The target is a Toll/interleukin-1 receptor domain-containing protein from Acidobacteriota, and the sequence shown may cover just one domain.

Target sequence: MVGKKKVTERYMSYRIFISSAQGDGDLARDLAKRLEKAGLEVLMPAESPGENVVAKINSNLRKADEVIVIFTNNSIDSKSLLFEMGAATSLEKQVTPIIQGVEPEKLPMLIKQMEYVRYSDLERYISKLKQRANVSSEAA

The site is a mostly helical surface that mixes hydrophobic side chains with polar and charged ones. The binder is a 67-residue minibinder with three helices.

Starting binder: QRRRRLRLGRRFFAALLEEIEDPEAKREARRLADRYLDFLEGGRPGSRDLEEAFRRLFELFAEVFDR

Predicted starting complex, target first:
């Protein structure tokens, strides 16, 4: 007896995990608000004392359909963010670096070679993201 | 393509490994990264072994790079 899911629940949304360094929390929260207004579901890292931060990051990376990683001059050297990009890529997630205020020549080499998004281009990116969310929802 | 993304993931970890100066830490990080990636290739993303491999690798990189 094969139990196939006949219908993916229609309220399942395209899930986005936003990864950012501690000093970029306001930027991450502003982006999350914009994505939620666009109808997208946002997964945030653990914020409560006592919550297992590492387990939460792992869970969010595995639940996400797309992982956004925010880089600023505060976080451009963050190896934790590069680690999360490597993990997300290895999990076959769509990974999008969003860059705010960093000169292209200062980006890590692997990020320079990716289709990164400048924060000033967020509206165009959000439009593309909504299109991906529609395709993902219908392919399910 | 799935296998292409696994190869790209390995390149991220390889780039991180090259930035570790302490040879003992680099060797341990390589071992943990290889183990994590091997679990992902095995197709069991929800196993406790995969979760533990992620945790150990994450914590090692945090210790090495977090000042």

All structures and outcomes here come from computational prediction, and none has been confirmed by experiment. Each trial edits the parent, meaning the best design so far, and is compared with it.

## Trial 1: Phe54 to Leu

Q: Binder Phe54, in helix 3, lies against target Val54, Ile57, Asn58, Leu61 and Phe83. What follows from changing phenylalanine 54 to leucine?

A: Predicted affinity falls sharply, and the parent stays. Leucine reaches only target Asn58 and Phe83, so it probably leaves a hydrophobic hollow underfilled. A new hydrogen bond from binder Tyr36 to the backbone of target Ala87 does not compensate.

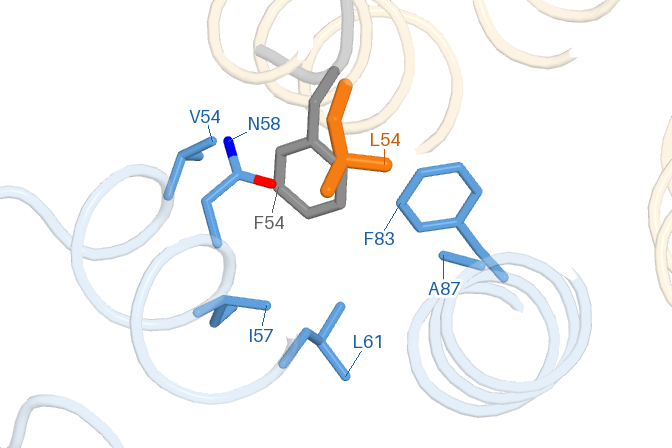
Phenylalanine 54 (gray) to leucine (orange), with target residues including Val54, Ile57, Leu61 and Phe83 in blue. Each close-up shows one of several predicted models, with close polar atoms joined by dashes; a bond that most other predictions lack is treated as absent in the text.

## Trial 2: Phe54 to Ile

Q: With the binder's ring on that same target patch, how does phenylalanine 54 to isoleucine fare?

A: It scores far below the parent and is dropped. The binder can no longer be placed reliably. Isoleucine is hydrophobic, but its short, branched shape probably cannot cover the surface that the ring does.

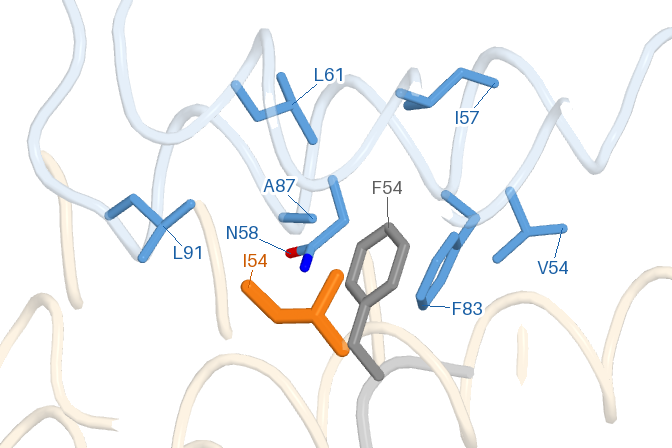
Phenylalanine 54 to isoleucine, near target Val54, Ile57, Leu61 and Phe83.

## Trial 3: Leu16 to Glu

Q: In helix 1, binder Leu16 touches target Lys79, Leu82 and Phe83. What does leucine 16 to glutamate do?

A: The calculation strongly disfavors it, so leucine stays. No dependable binding arrangement emerges. Although target Lys79 offers an opposite charge, burying a carboxylate beside hydrophobic residues likely costs more than any pairing returns.

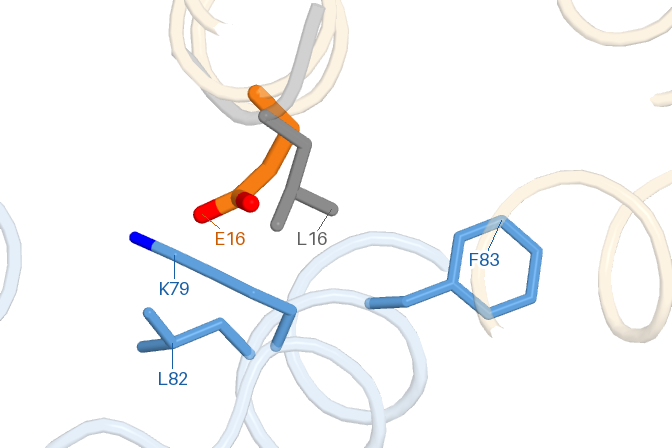
Leucine 16 to glutamate, with target Lys79, Leu82 and Phe83.

## Trial 4: Phe54 to Gln

Q: Binder Phe54 meets the target's polar Asn58 as well as its hydrophobic neighbors. What about phenylalanine 54 to glutamine?

A: Predicted affinity decreases greatly, and the edit is discarded. The binder's placement becomes uncertain. An amide could in principle hydrogen bond with asparagine, but it seems a poor match for this mostly nonpolar patch.

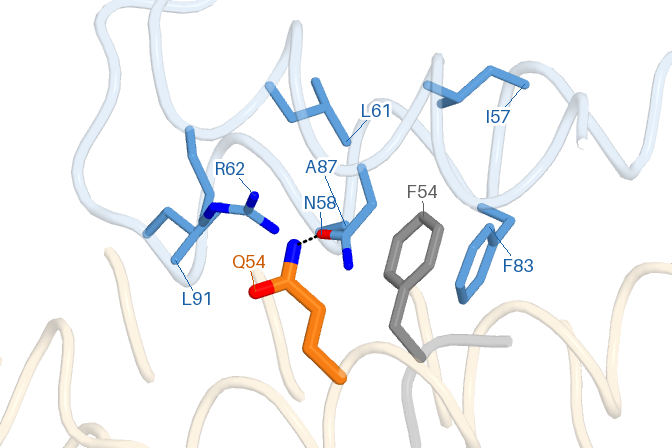
Phenylalanine 54 to glutamine, among target Ile57, Asn58, Leu61 and Phe83.

## Trial 5: Arg67 to Gln

Q: Arg67, at the binder's C-terminal end, has no steady contact with the target. Does arginine 67 to glutamine matter?

A: Predicted affinity rises, and this design becomes the parent. Gln67 makes no lasting contact either, though binder Glu19 now rests against target Lys79. The contacts do not clearly explain the gain.

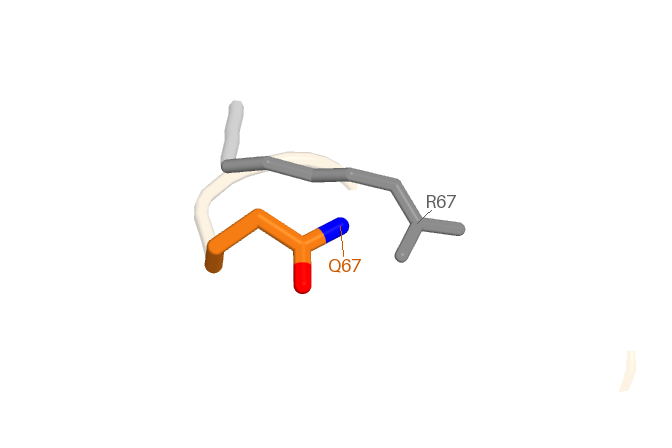
Arginine 67 to glutamine, with no target residue near enough to draw.

## Trial 6: Arg11 to Val

Q: Binder Arg11, in helix 1, leans on target Leu110 and hydrogen bonds to target Gln113. How does arginine 11 to valine compare?

A: It scores below the parent and is not kept. Valine only grazes target Leu110 and cannot form the hydrogen bond, which suggests that arginine's reach and polar tip are useful here.

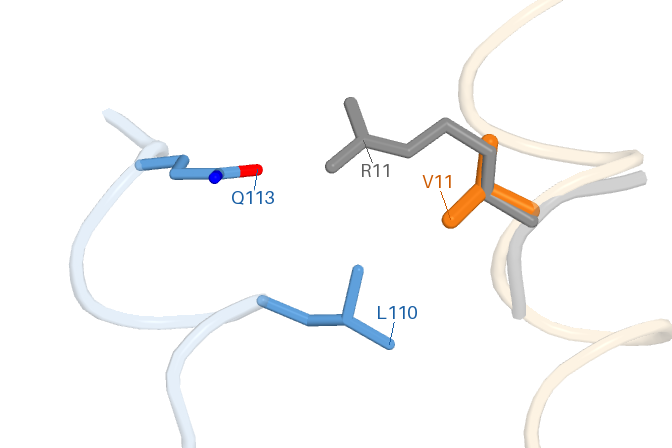
Arginine 11 to valine, beside target Leu110 and Gln113.

## Trial 7: Phe12 to Lys

Q: Binder Phe12, in helix 1, contacts target Leu82, Met85, Gly86, Leu110 and Met114. What comes of phenylalanine 12 to lysine?

A: Predicted affinity falls steeply, so the ring stays. The model finds no trustworthy fit, probably because a flexible, charged side chain replaces a broad ring in nonpolar surroundings.

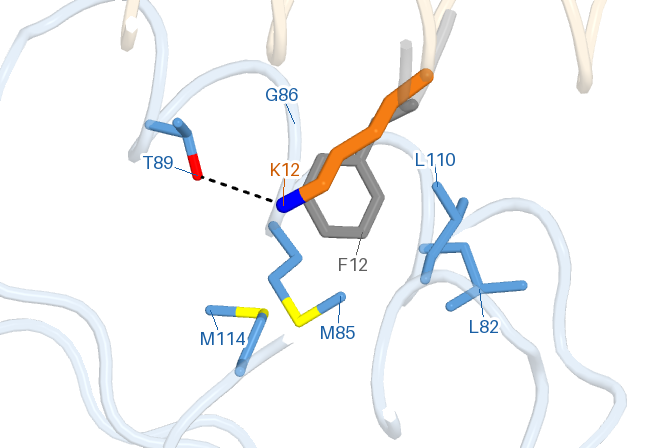
Phenylalanine 12 to lysine, with target Leu82, Met85, Leu110 and Met114.

## Trial 8: Phe54 to Thr

Q: In this parent, binder Phe54 touches target Val54, Asn58, Leu61 and Phe83. What is the effect of phenylalanine 54 to threonine?

A: The edit is heavily disfavored by the calculation and set aside. The complex has no well-defined arrangement. Threonine is likely too small and too polar to stand in for the ring.

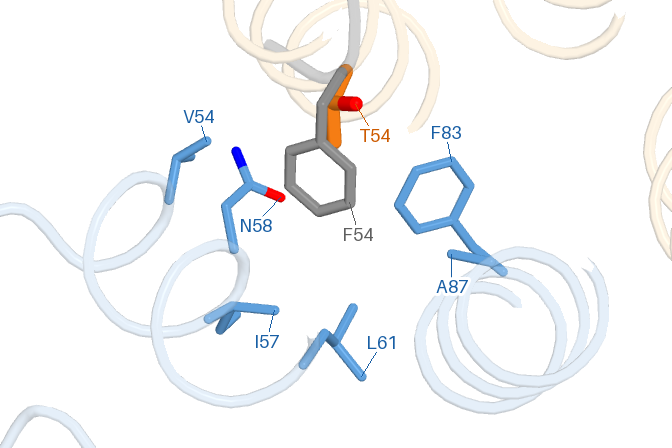
Phenylalanine 54 to threonine, facing target Val54, Asn58, Leu61 and Phe83.

## Trial 9: Phe58 to His

Q: Binder Phe58, in helix 3, sits against target Val54, Ile57 and Phe83. How does phenylalanine 58 to histidine turn out?

A: Predicted affinity decreases, and the parent stands. Histidine keeps target Val54 and Phe83 but loses Ile57, which binder Phe54 now touches. A smaller, more polar ring seems only a partial substitute.

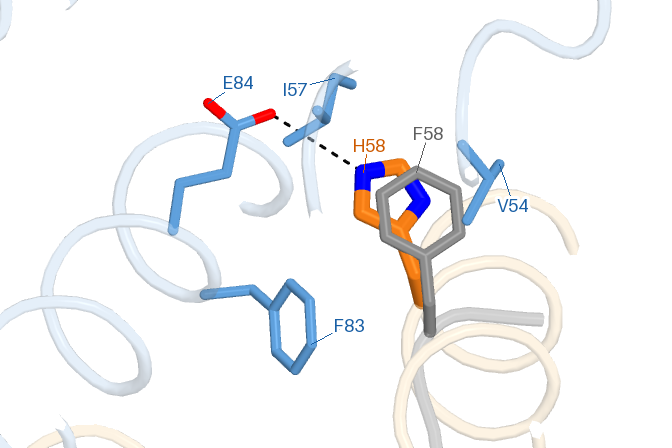
Phenylalanine 58 to histidine, with target Val54, Ile57, Phe83 and Glu84.

## Trial 10: Phe61 to Ser

Q: Further along helix 3, binder Phe61 contacts target Phe83. What happens on changing phenylalanine 61 to serine?

A: The design scores far below the parent and is dropped. Its position on the target is unresolved. Serine probably removes hydrophobic cover from target Phe83, around which several binder side chains gather.

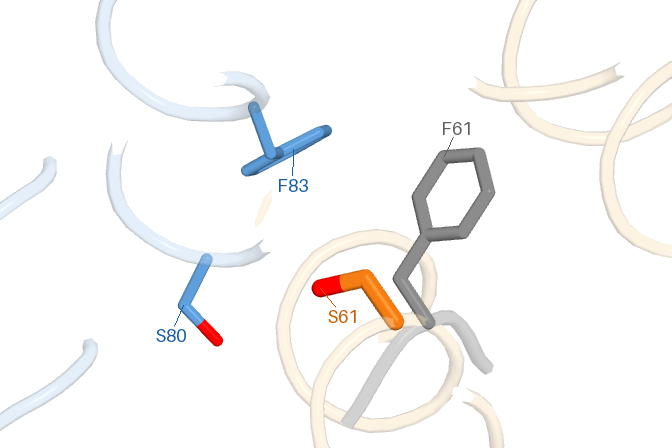
Phenylalanine 61 to serine, near target Ser80 and Phe83.

## Trial 11: Phe54 to Leu, with Gln67

Q: Binder Phe54 still meets target Val54, Asn58, Leu61 and Phe83. How does phenylalanine 54 to leucine fare in the parent carrying Gln67?

A: Again predicted affinity falls sharply, and phenylalanine is retained. Leucine loses target Val54 and Leu61, while binder Tyr36 leaves target Ala87. Insufficient bulk remains the likely cause.

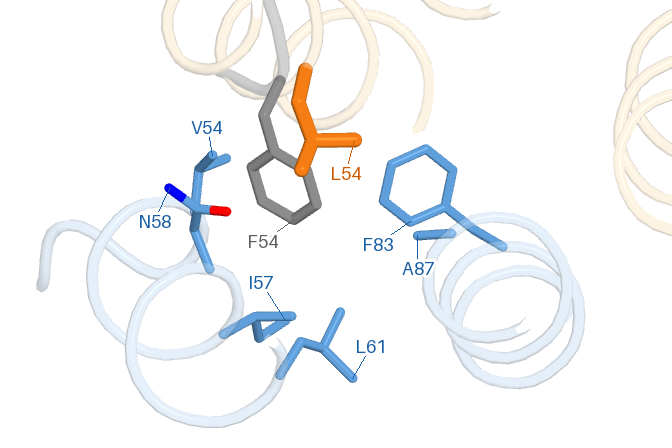
Phenylalanine 54 to leucine, beside target Val54, Leu61, Phe83 and Ala87.

## Trial 12: Phe58 to Met

Q: The ring of binder Phe58 covers target Val54, Ile57 and Phe83. What does phenylalanine 58 to methionine bring?

A: A large decrease in predicted affinity leaves the parent in place. Methionine touches the same residues, and binder Phe54 adds target Ala87, so the contacts alone do not explain it. Since histidine costs less here, a flat, rigid ring may matter more than hydrophobicity alone.

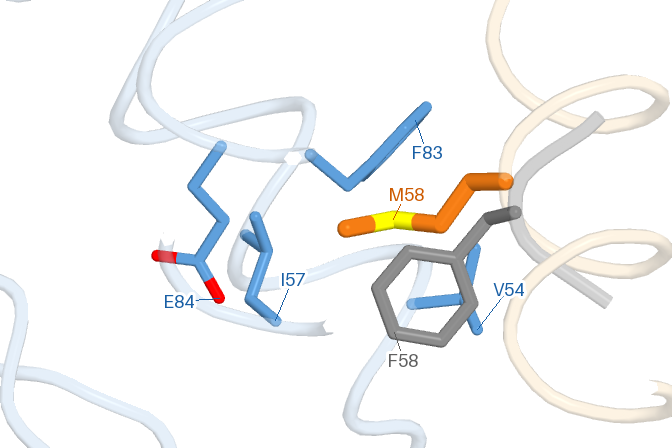
Phenylalanine 58 to methionine, against target Val54, Ile57 and Phe83.

## Trial 13: Leu40 to Gln

Q: Binder Leu40, in helix 2, rests on target Ser90 and Leu91. How does the calculation treat leucine 40 to glutamine?

A: It is disfavored and not carried forward. Glutamine keeps those neighbors, and binder Phe54 gains target Ala87. A polar amide is presumably a poorer partner for target Leu91 than another leucine.

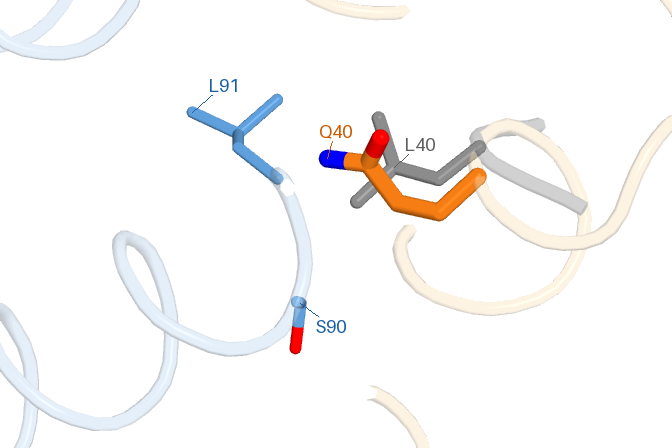
Leucine 40 to glutamine, with target Ser90 and Leu91.

## Trial 14: Glu51 to Asp

Q: Binder Glu51, in helix 3, only brushes target Asn58 and Arg62. What follows from glutamate 51 to aspartate?

A: Predicted affinity increases, giving a new parent. Asp51 hydrogen bonds to target Asn58 and forms a salt bridge with target Arg62, while binder Phe13 gains contact with target Ala87. The shorter side chain appears to hold the same charge in a better position.

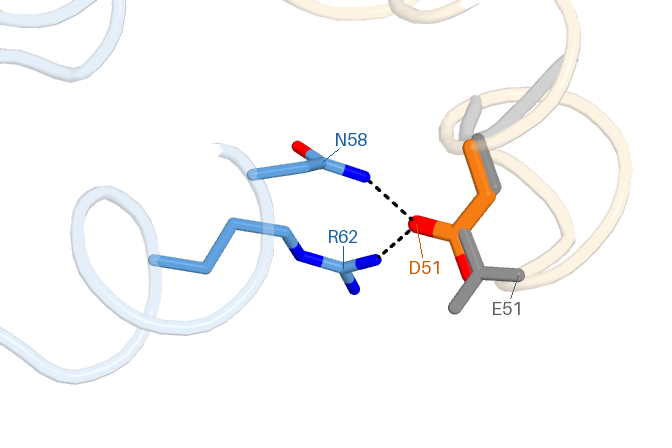
Glutamate 51 to aspartate, with target Asn58 and Arg62.

## Trial 15: Leu50 to Tyr

Q: Next door in helix 3, binder Leu50 makes glancing contact with target Arg62. What about leucine 50 to tyrosine?

A: The variant scores below the parent, so leucine remains. Tyrosine hydrogen bonds to target Asn58 and lies along target Arg62. Binder Pro45 gains target Leu91, while binder Phe13 loses target Ala87. The added contacts do not account for the decline, though the bulky ring may shift the fit.

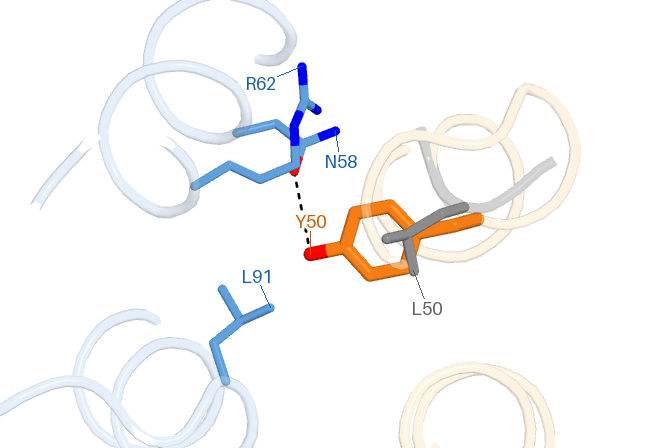
Leucine 50 to tyrosine, near target Asn58, Arg62 and Leu91.

## Trial 16: Ser47 to Glu

Q: Ser47, in a binder loop, lies just within reach of target Arg62. What does serine 47 to glutamate do?

A: Predicted affinity is essentially unchanged, and the parent is kept. Glutamate settles against target Arg62 and forms a salt bridge. It may add little because binder Asp51 already pairs with that charge.

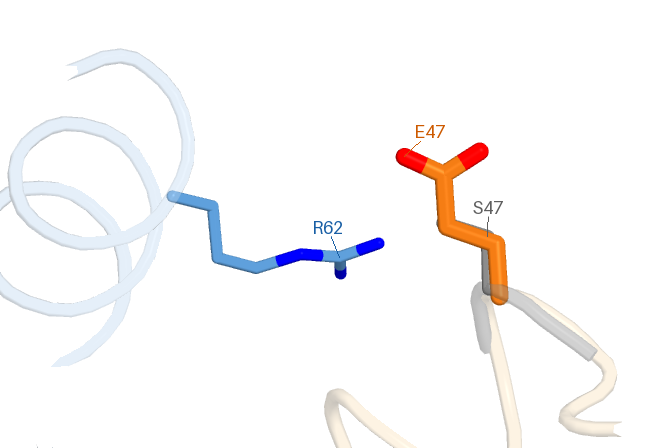
Serine 47 to glutamate, beside target Arg62.

## Trial 17: Arg5 to Ala

Q: Binder Arg5, in helix 1, touches target Thr89 and Glu92. How does arginine 5 to alanine compare?

A: The calculation favors it, and it joins the parent. Alanine keeps only target Glu92, while binder Phe12 loses target Met114 and binder Phe13 loses target Ala87. These losses do not explain the gain. One possibility is that alanine steadies the helix by easing repulsion in an arginine-rich stretch.

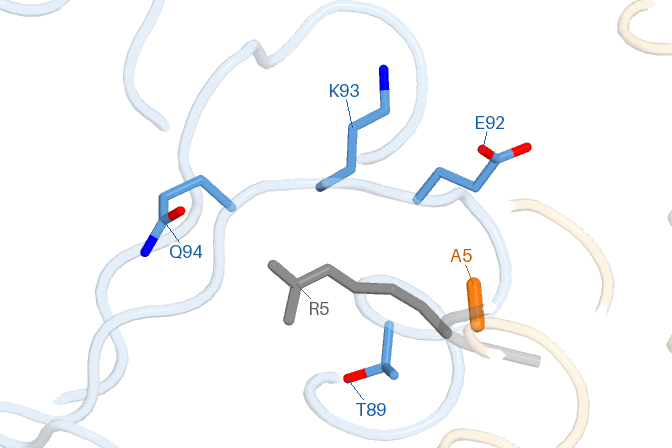
Arginine 5 to alanine, with target Thr89, Glu92, Lys93 and Gln94.

## Trial 18: Phe54 to Leu, with Ala5 and Asp51

Q: Binder Phe54 continues to contact target Val54, Asn58, Leu61 and Phe83. What does phenylalanine 54 to leucine do in this parent?

A: It scores far below the parent and is discarded. Leucine again holds only target Asn58 and Phe83. Binder Asp51 loses its hydrogen bond to target Asn58, and binder Leu6 leaves target Ser90. Binder Tyr36 trades packing against target Ala87 for a hydrogen bond to its backbone and contact with target Ser90. The gains elsewhere apparently cannot replace the ring.

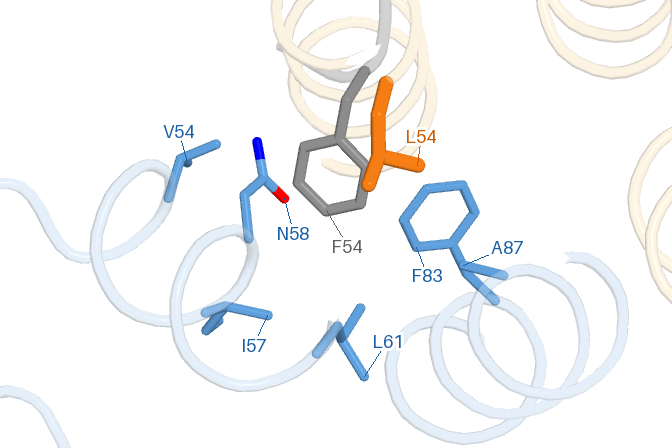
Phenylalanine 54 to leucine, among target Val54, Asn58, Leu61 and Phe83.

## Trial 19: Gly9 to His

Q: Binder Gly9, in helix 1, lightly touches target Gly86, Thr89 and Ser90. What results from glycine 9 to histidine?

A: Predicted affinity falls a long way, and glycine stays. No reliable complex is predicted. The helices probably approach too closely here to admit a ring.

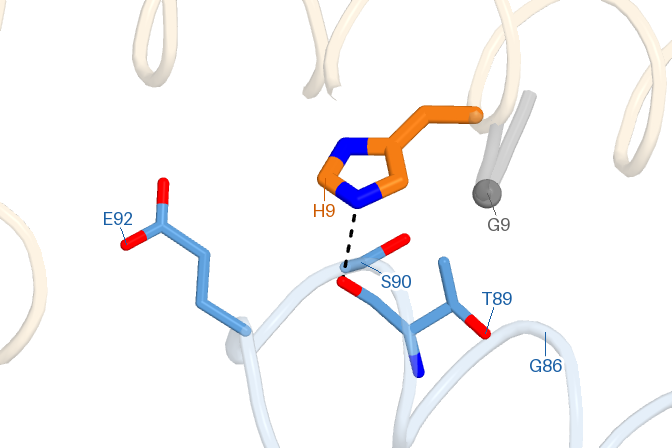
Glycine 9 to histidine, facing target Gly86, Thr89, Ser90 and Glu92.

## The resulting design

The best design carries arginine 5 to alanine, glutamate 51 to aspartate and arginine 67 to glutamine. It scores far above the start, and its interface is predicted with confidence.

Final binder: QRRRALRLGRRFFAALLEEIEDPEAKREARRLADRYLDFLEGGRPGSRDLDEAFRRLFELFAEVFDQ

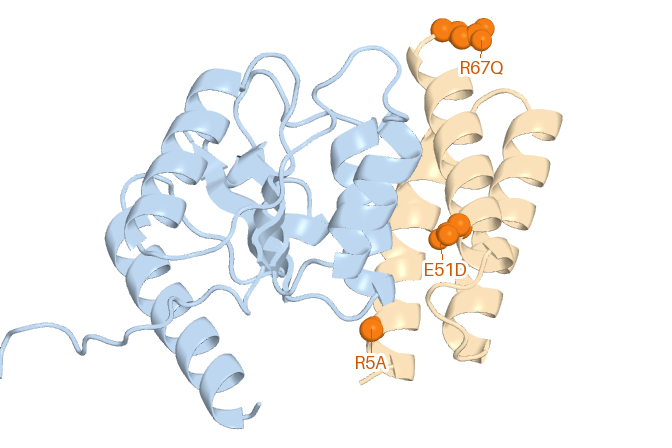
The final complex, with the target in pale blue, the binder in pale orange and the side chains of binder Ala5, Asp51 and Gln67 as orange spheres.

## What this target wants

The predictions favor a hydrophobic, largely aromatic face around target Phe83. Binder Phe54, Phe58 and Phe61 carry it on helix 3, and Phe12 and Leu16 on helix 1. Phenylalanine outscores every replacement tried at binder positions 54 and 58, including hydrophobic ones.

Toward the edges, the calculation prefers a short acid at binder position 51 for target Asn58 and Arg62, arginine at 11 for target Leu110 and Gln113, and leucine at 40 for target Leu91. It also favors binder Ala5 and Gln67 over arginine, for less certain reasons.

The predictions argue against shrinking the central rings, putting polar or charged groups into the hydrophobic face, and placing a bulky residue at binder position 9. Extra contacts alone do not ensure higher predicted affinity: near target Arg62, binder Glu47 brings no clear benefit and binder Tyr50 is disfavored.